Engineer: The target is a bacterial VRR-NUC domain-containing protein: MSGRSSRIKGAVGERKTAKELDERCPDHIKVKRGIGQARAGNEVPDVDGIDCLWPEVKTQKRANMRGAYRQAEEAAPPGRIPLAIIRDTGKTPLVVMSWKDWLDLWQEYWETRQL

The starting nanobody, numbered sequentially along its chain, is: QLQLQESGPGLVKPSETLSLTCTVSGGSVRTKGYLWGWIRQPPGKGLEWIGHIGYFGFTNYNPSLENRVTISVDTSKNQFSLKLSSVTAADTAVYYCARRDRSTGRLLHRGQGTLVTVSS

Analyst: Every structure and outcome here reflects a computed prediction of the interface, with nothing measured at the bench.

Engineer: The first round makes Arg30Leu/Tyr55Phe in the binder's CDR1 and CDR2. What happens?

Analyst: The starting design has no reliable placement, so its contacts are unknown. Predicted binding is far stronger with the pair, and this becomes the current lead. Leu30 rests against target Asp51 and Cys52. Phe55 meets target Cys52 and Ile81, and its backbone hydrogen-bonds to Glu108. Less polar side chains probably suit this largely hydrophobic patch, though the round cannot separate the two substitutions.

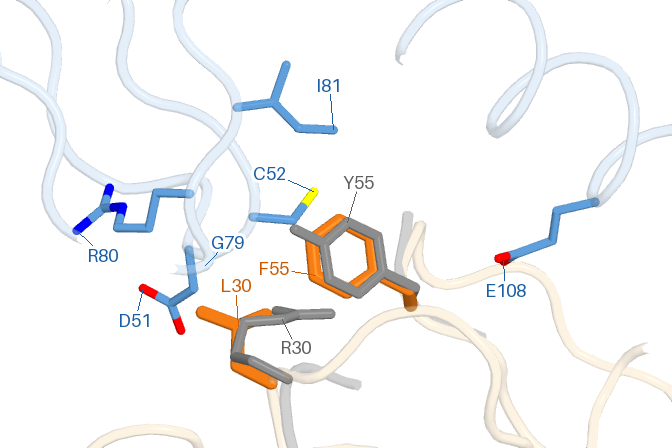
Arg30Leu/Tyr55Phe is shown near target Asp51, Cys52, Ile81 and Glu108, with old side chains gray, new ones orange and target residues blue. Dashes in these pictures mark polar contacts in a single prediction; the description keeps to bonds found in a majority of the models.

Engineer: What about reversing just one, with Phe55Tyr?

Analyst: Phe55 lies against target Cys52 and Ile81. The reversal ranks about the same, so the lead keeps phenylalanine. Tyrosine preserves the contacts and adds a hydrogen bond to the target's Gly79 backbone. Since either ring serves, Arg30Leu probably accounts for the earlier gain.

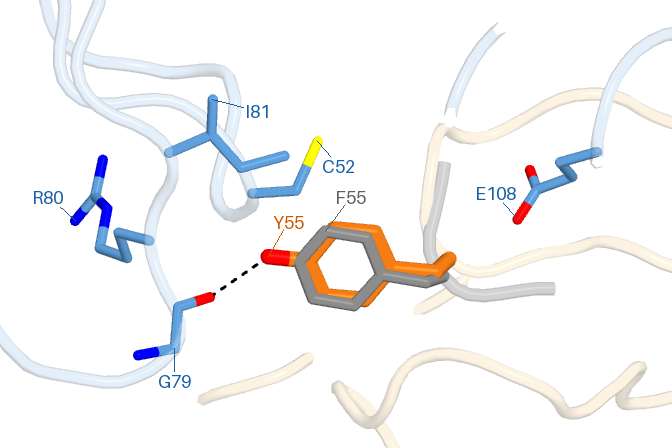
Phe55Tyr is shown beside target Cys52, Gly79 and Ile81.

Engineer: How does Gly54Asn in CDR2 fare?

Analyst: Gly54 only grazes target Glu108. The substitution is predicted to destabilize the complex. Asparagine hydrogen-bonds to Glu108, but the backbones of binder Phe55 and Phe56 lose their bonds to it. The new side chain may draw the glutamate away from the loop's backbone.

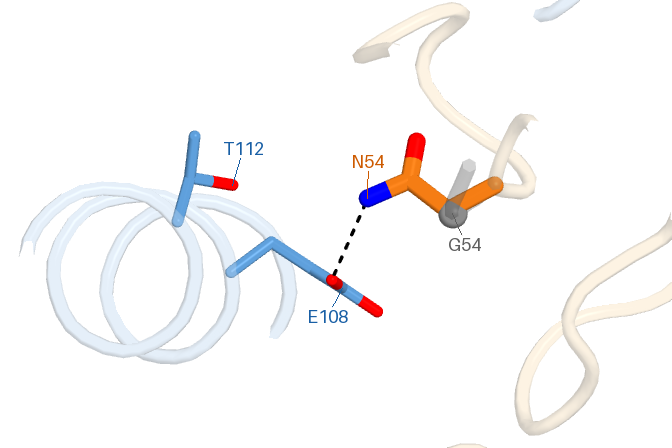
Gly54Asn is shown with target Glu108 and Thr112.

Engineer: And Phe56Val, in the same loop?

Analyst: Phe56 sits among target Ile81, on a strand, and Asp104, Leu105 and Glu108, on a helix. Valine is expected to reduce affinity. It keeps Leu105 and Glu108 and picks up Cys52, but loses Ile81 and Asp104. It seems too short to span the site.

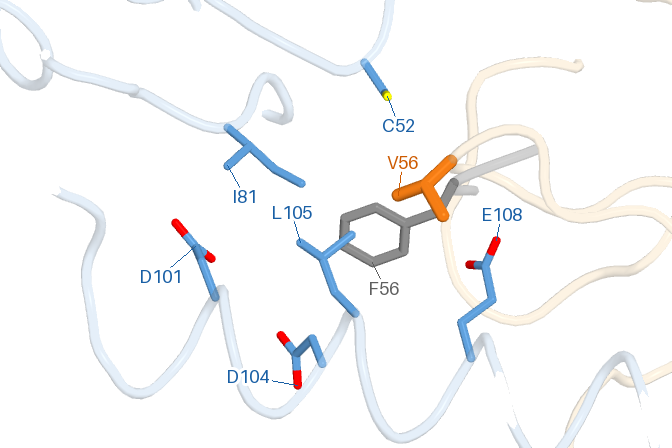
Phe56Val is shown among target Cys52, Ile81, Asp104 and Leu105.

Engineer: What does Asn60Leu do, further along CDR2?

Analyst: Asn60 hydrogen-bonds to the backbone of target Thr112. Predicted binding is essentially unchanged, and asparagine stays. Leucine merely brushes Thr112, which suggests that the hydrogen bond is dispensable.

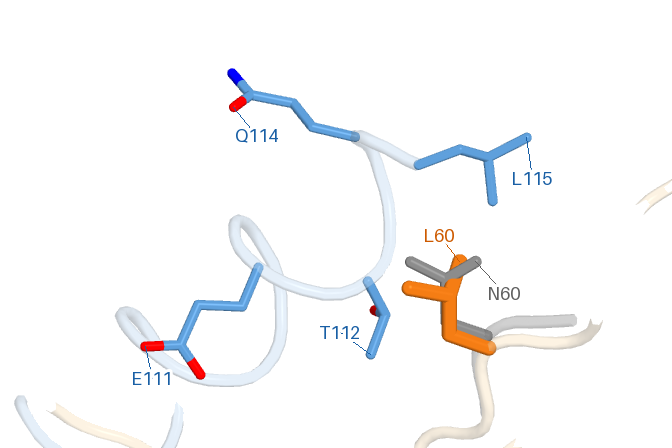
Asn60Leu is shown near target Thr112 and Leu115.

Engineer: What about Phe56Leu?

Analyst: This replaces the ring that reaches from target Ile81 to Asp104, Leu105 and Glu108. The variant is expected to be a far weaker binder. It has no dependable placement, so contacts cannot explain why the loss exceeds valine's. Hydrophobicity alone appears insufficient here.

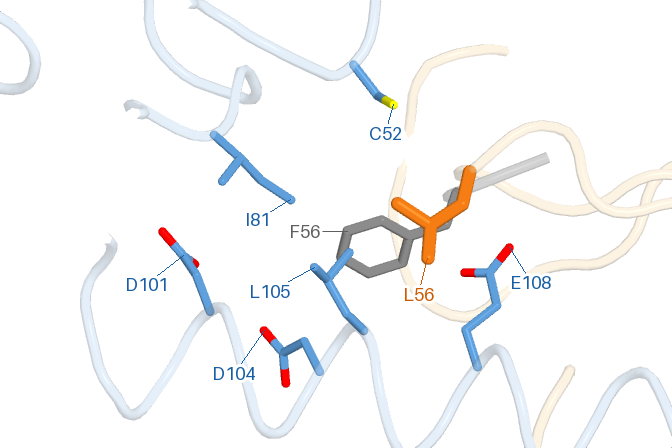
Phe56Leu is shown with target Ile81, Asp104, Leu105 and Glu108.

Engineer: Next is Phe58Tyr, also in CDR2.

Analyst: Phe58 lies along the target helix at Leu105, Glu108, Tyr109 and Thr112. Tyrosine ranks worse. Its contacts are the same, so they leave the result unexplained. One possibility is that the hydroxyl sheds water without finding a partner.

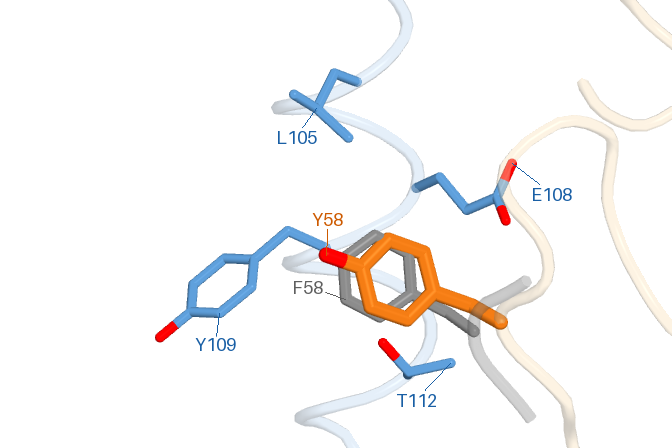
Phe58Tyr is shown against target Leu105, Glu108, Tyr109 and Thr112.

Engineer: How does Leu30Ile compare with the current lead?

Analyst: Leu30 contacts the target loop at Asp51 and Cys52. Predicted binding is weaker with isoleucine. It touches the same pair, so the cause is unclear, although branching nearer the backbone may make the fit less comfortable.

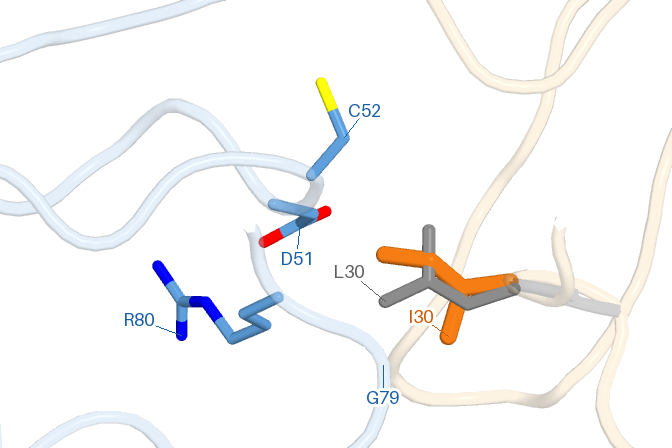
Leu30Ile is shown beside target Asp51 and Cys52.

Engineer: What happens with Phe56Lys?

Analyst: The ring's target neighbors include hydrophobic Ile81 and Leu105 and acidic Asp104 and Glu108. Lysine is predicted to destabilize the complex greatly, and no reliable arrangement emerges. Nearby acids apparently cannot compensate for replacing a broad aromatic face with a flexible, charged chain.

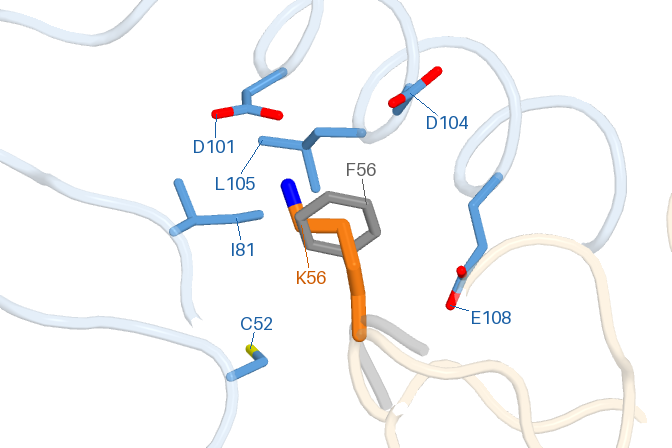
Phe56Lys is overlaid on the lead's pose near target Ile81, Asp104, Leu105 and Glu108.

Engineer: And the pair Leu30Val/Gly54Arg?

Analyst: Leu30 meets target Asp51 and Cys52, while Gly54 skims Glu108. The pair ranks far worse and cannot be placed with confidence. Valine might lose reach and arginine might crowd the helix, but this round cannot divide the blame.

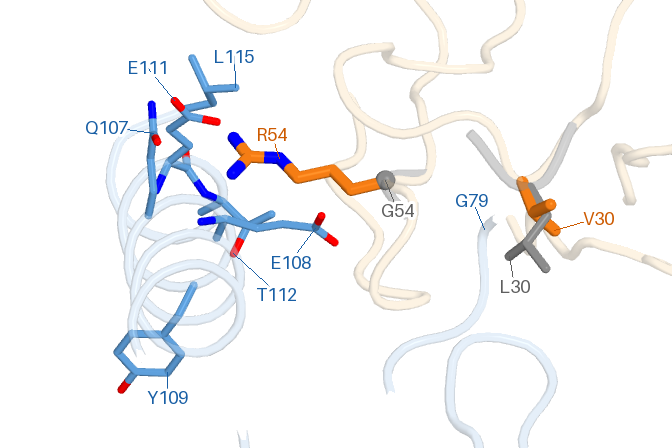
Leu30Val/Gly54Arg is overlaid on the lead's pose with target Gly79, Glu108 and Thr112.

Engineer: What does Phe58Gln give?

Analyst: Phe58 covers target Leu105, Glu108, Tyr109 and Thr112. Glutamine is expected to reduce affinity. It retains Glu108 and Thr112 but lets go of Leu105 and Tyr109, so the ring's value probably lies in covering those more hydrophobic residues.

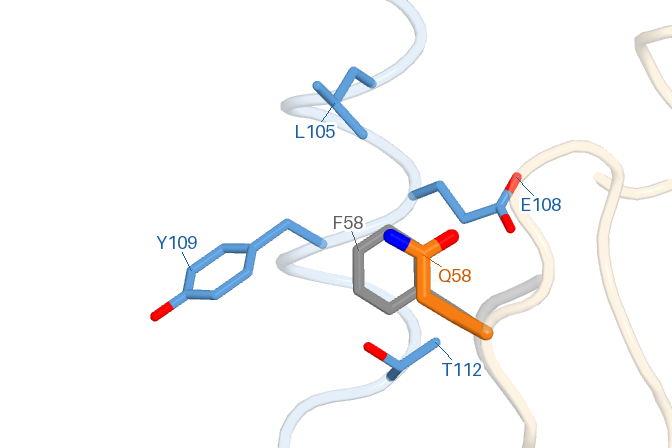
Phe58Gln is shown with target Leu105, Glu108, Tyr109 and Thr112.

Engineer: What about Gly54Arg alone?

Analyst: Glycine makes only glancing contact with target Glu108. With arginine, predicted binding is far weaker, and again there is no trustworthy placement. This substitution alone could account for the pair's result. Despite the complementary charge, arginine is probably too bulky this close to the helix.

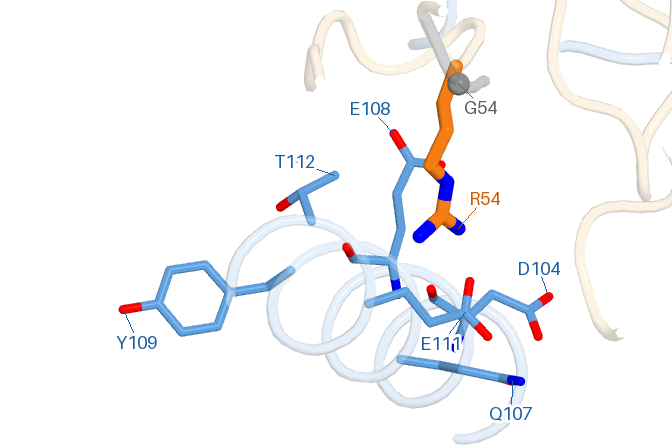
Gly54Arg is overlaid on the lead's pose near target Glu108, Glu111 and Thr112.

Engineer: How does Gly57Leu in CDR2 fare?

Analyst: Gly57 makes a backbone hydrogen bond to target Glu108. Leucine is predicted to stabilize the complex and joins the current lead. That bond goes, but the side chain lightly touches target Ile29, Ile50, Cys52 and Glu108. Elsewhere in the binder, framework Thr70 meets target His28, CDR3 Arg102 forms a salt bridge with Glu108, and Leu30 loses Asp51. Added hydrophobic coverage is a plausible reason, since the same salt bridge also appears in variants that rank worse.

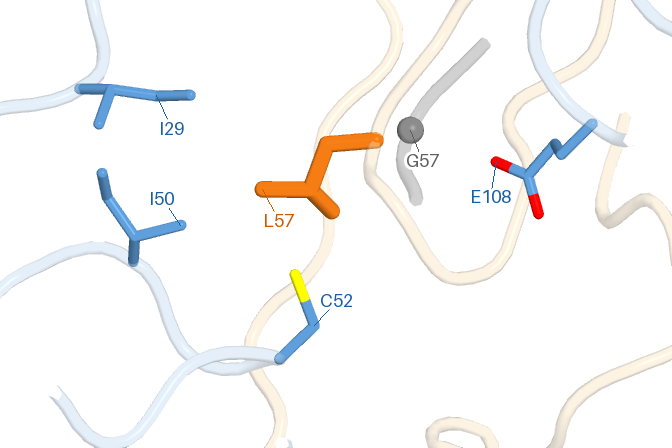
Gly57Leu is shown among target Ile29, Ile50, Cys52 and Glu108.

Engineer: What about Lys32His in CDR1?

Analyst: Lys32 forms salt bridges with target Asp101 and Asp104, while sitting near the like-charged Lys100. The variant is expected to be a weaker binder. Histidine only brushes target Ile81 and Asp104. Being shorter and mostly neutral, it loses both bridges, which probably outweighs any relief from repulsion.

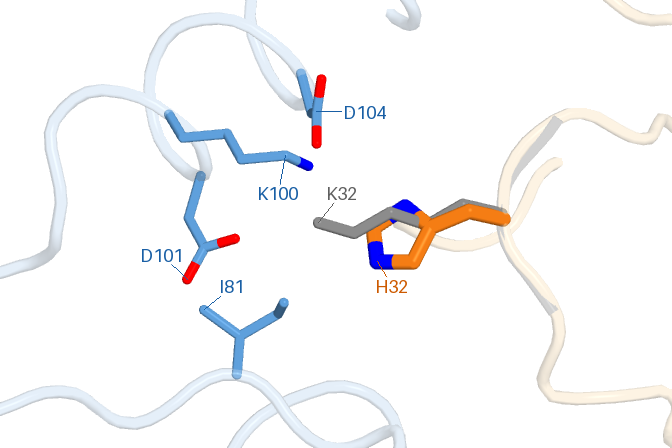
Lys32His is shown with target Ile81, Lys100, Asp101 and Asp104.

Engineer: And Gly54Ala?

Analyst: Gly54 is still just within reach of target Glu108. Alanine is expected to enhance affinity and is carried into the current lead. It rests against Glu108, and binder Leu57 settles onto target Cys52. A methyl group seems to fill a small gap without asparagine's competing hydrogen bond or arginine's bulk.

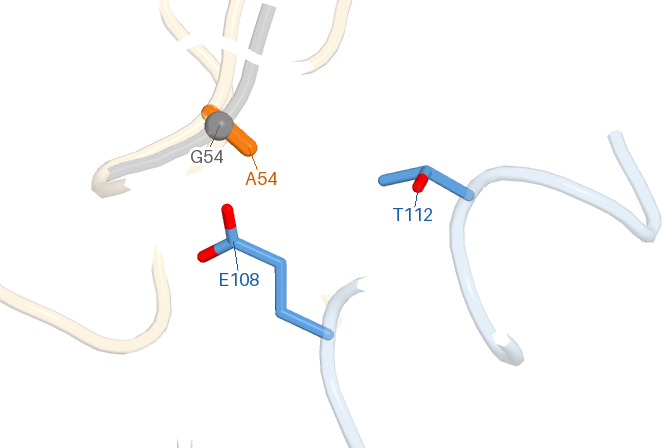
Gly54Ala is shown beside target Glu108 and Thr112.

Engineer: What does Leu35Gln in CDR1 do?

Analyst: Leu35 makes faint contact with target Thr112 and Leu115. Glutamine ranks worse. It has no consistent target contact, and binder Arg102 loses its packing and salt bridge with Glu108. Leucine may matter indirectly, by helping to position CDR3.

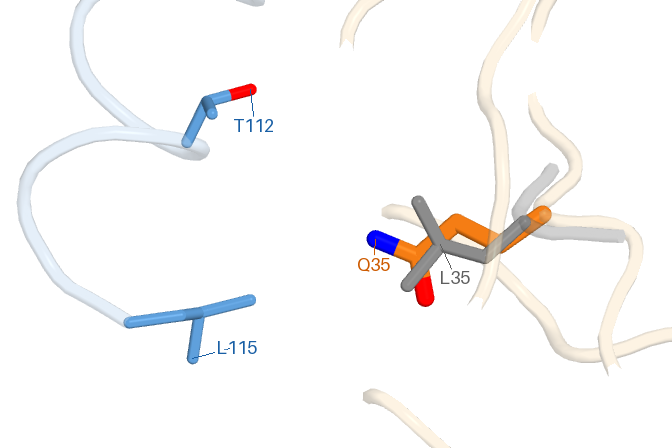
Leu35Gln is shown near target Thr112 and Leu115.

Engineer: How about Asn60Arg?

Analyst: In the current lead, Asn60 bonds to the target's Thr112 backbone and leans on Leu115. Predicted binding is weaker with arginine. It still touches Leu115, but its hydrogen bond moves to that residue's backbone. Because leucine gives up the Thr112 bond with little effect, arginine's length or charge is the likelier cause.

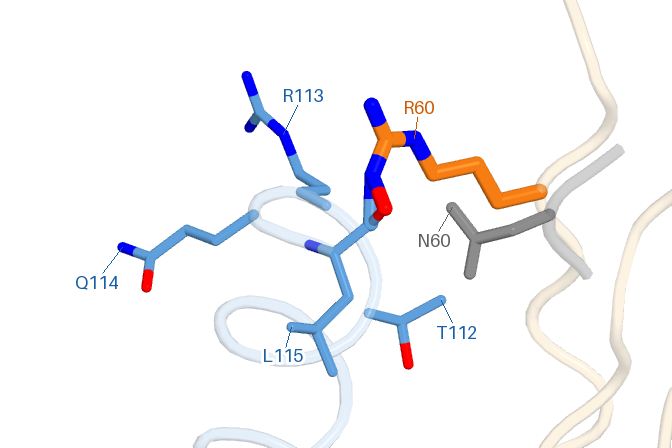
Asn60Arg is shown with target Thr112, Arg113, Gln114 and Leu115.

Engineer: What does Phe56Leu do now that the binder carries Ala54 and Leu57?

Analyst: Phe56 still contacts target Ile81, Asp104, Leu105 and Glu108. Leucine again ranks far worse. This time it can be placed, and it trades Ile81 and Asp104 for Cys52. Binder Leu57 also loses target Cys52, and Phe58 loses Leu105, suggesting that the ring helps seat its neighbors.

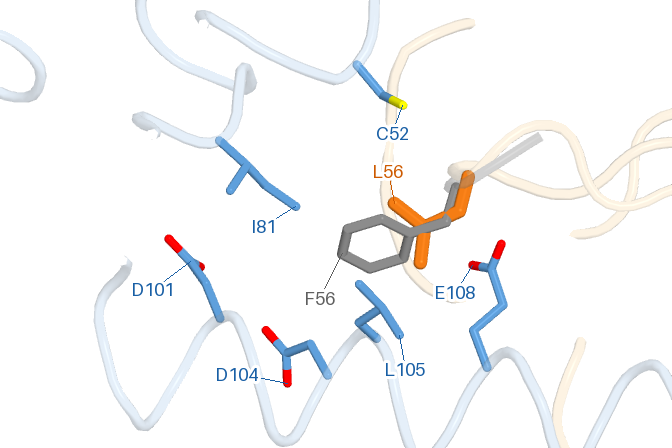
Phe56Leu is shown among target Cys52, Ile81, Asp104 and Leu105.

Engineer: And Phe58Arg/Arg102Lys, across CDR2 and CDR3?

Analyst: Phe58 rests on target Leu105, Glu108, Tyr109 and Thr112, while Arg102 forms salt bridges with Glu108 and Glu111. The pair is predicted to destabilize the complex severely, leaving no reliable placement. Losing the ring is a plausible cause given the other results at 58, but neither substitution is tried alone.

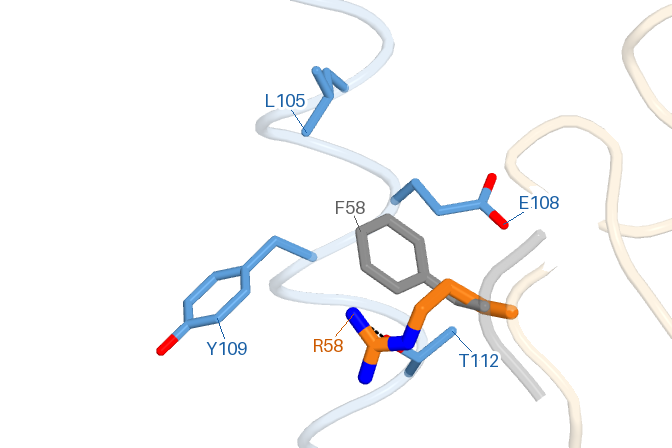
Phe58Arg is shown with target Leu105, Glu108, Tyr109 and Thr112.

Engineer: Which design ranks best overall?

Analyst: The one carrying Arg30Leu/Gly54Ala/Tyr55Phe/Gly57Leu. Its predicted binding is far stronger than the starting design's, and its interface is modelled with confidence. Its sequence is: QLQLQESGPGLVKPSETLSLTCTVSGGSVLTKGYLWGWIRQPPGKGLEWIGHIAFFLFTNYNPSLENRVTISVDTSKNQFSLKLSSVTAADTAVYYCARRDRSTGRLLHRGQGTLVTVSS

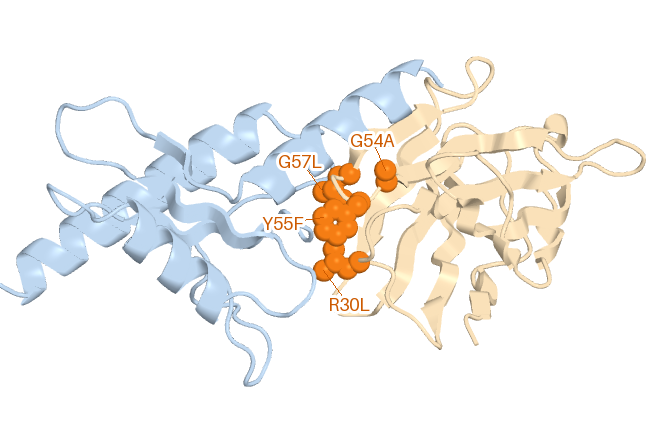
The whole final complex is shown with the target pale blue, the binder pale orange and the side chains that differ from the start as orange spheres.

Engineer: What does this target want from a binder?

Analyst: The predictions favor a hydrophobic CDR2 that covers target Cys52, Ile81 and the helix from Asp104 to Thr112, with backbone hydrogen bonds to Glu108. Binder positions 56 and 58 appear to carry the interface, and phenylalanine beats every replacement tried at both. Position 54 favors small, nonpolar alanine, 55 accepts phenylalanine or tyrosine, and 57 favors leucine. In CDR1, position 30 also favors leucine, which ends up against target Cys52, Gly79 and Arg80.

Around that core, the predictions favor positive charges facing target acids, with binder Lys32 at Asp101 and Asp104. Binder Arg102 likewise pairs with Glu108 and Glu111, perhaps supported by Leu35, though its own contribution is never isolated. Framework Thr70 and Thr75 touch target His28 and Asp51 respectively, but neither is varied. Position 60 accepts asparagine or leucine.

In the binder, the predictions argue against arginine or asparagine at 54, aliphatic or charged replacements at 56, added polarity at 58 or 35, isoleucine at 30, histidine at 32, and arginine at 60. An acidic target neighbor is not enough to justify putting a positive charge inside the hydrophobic core.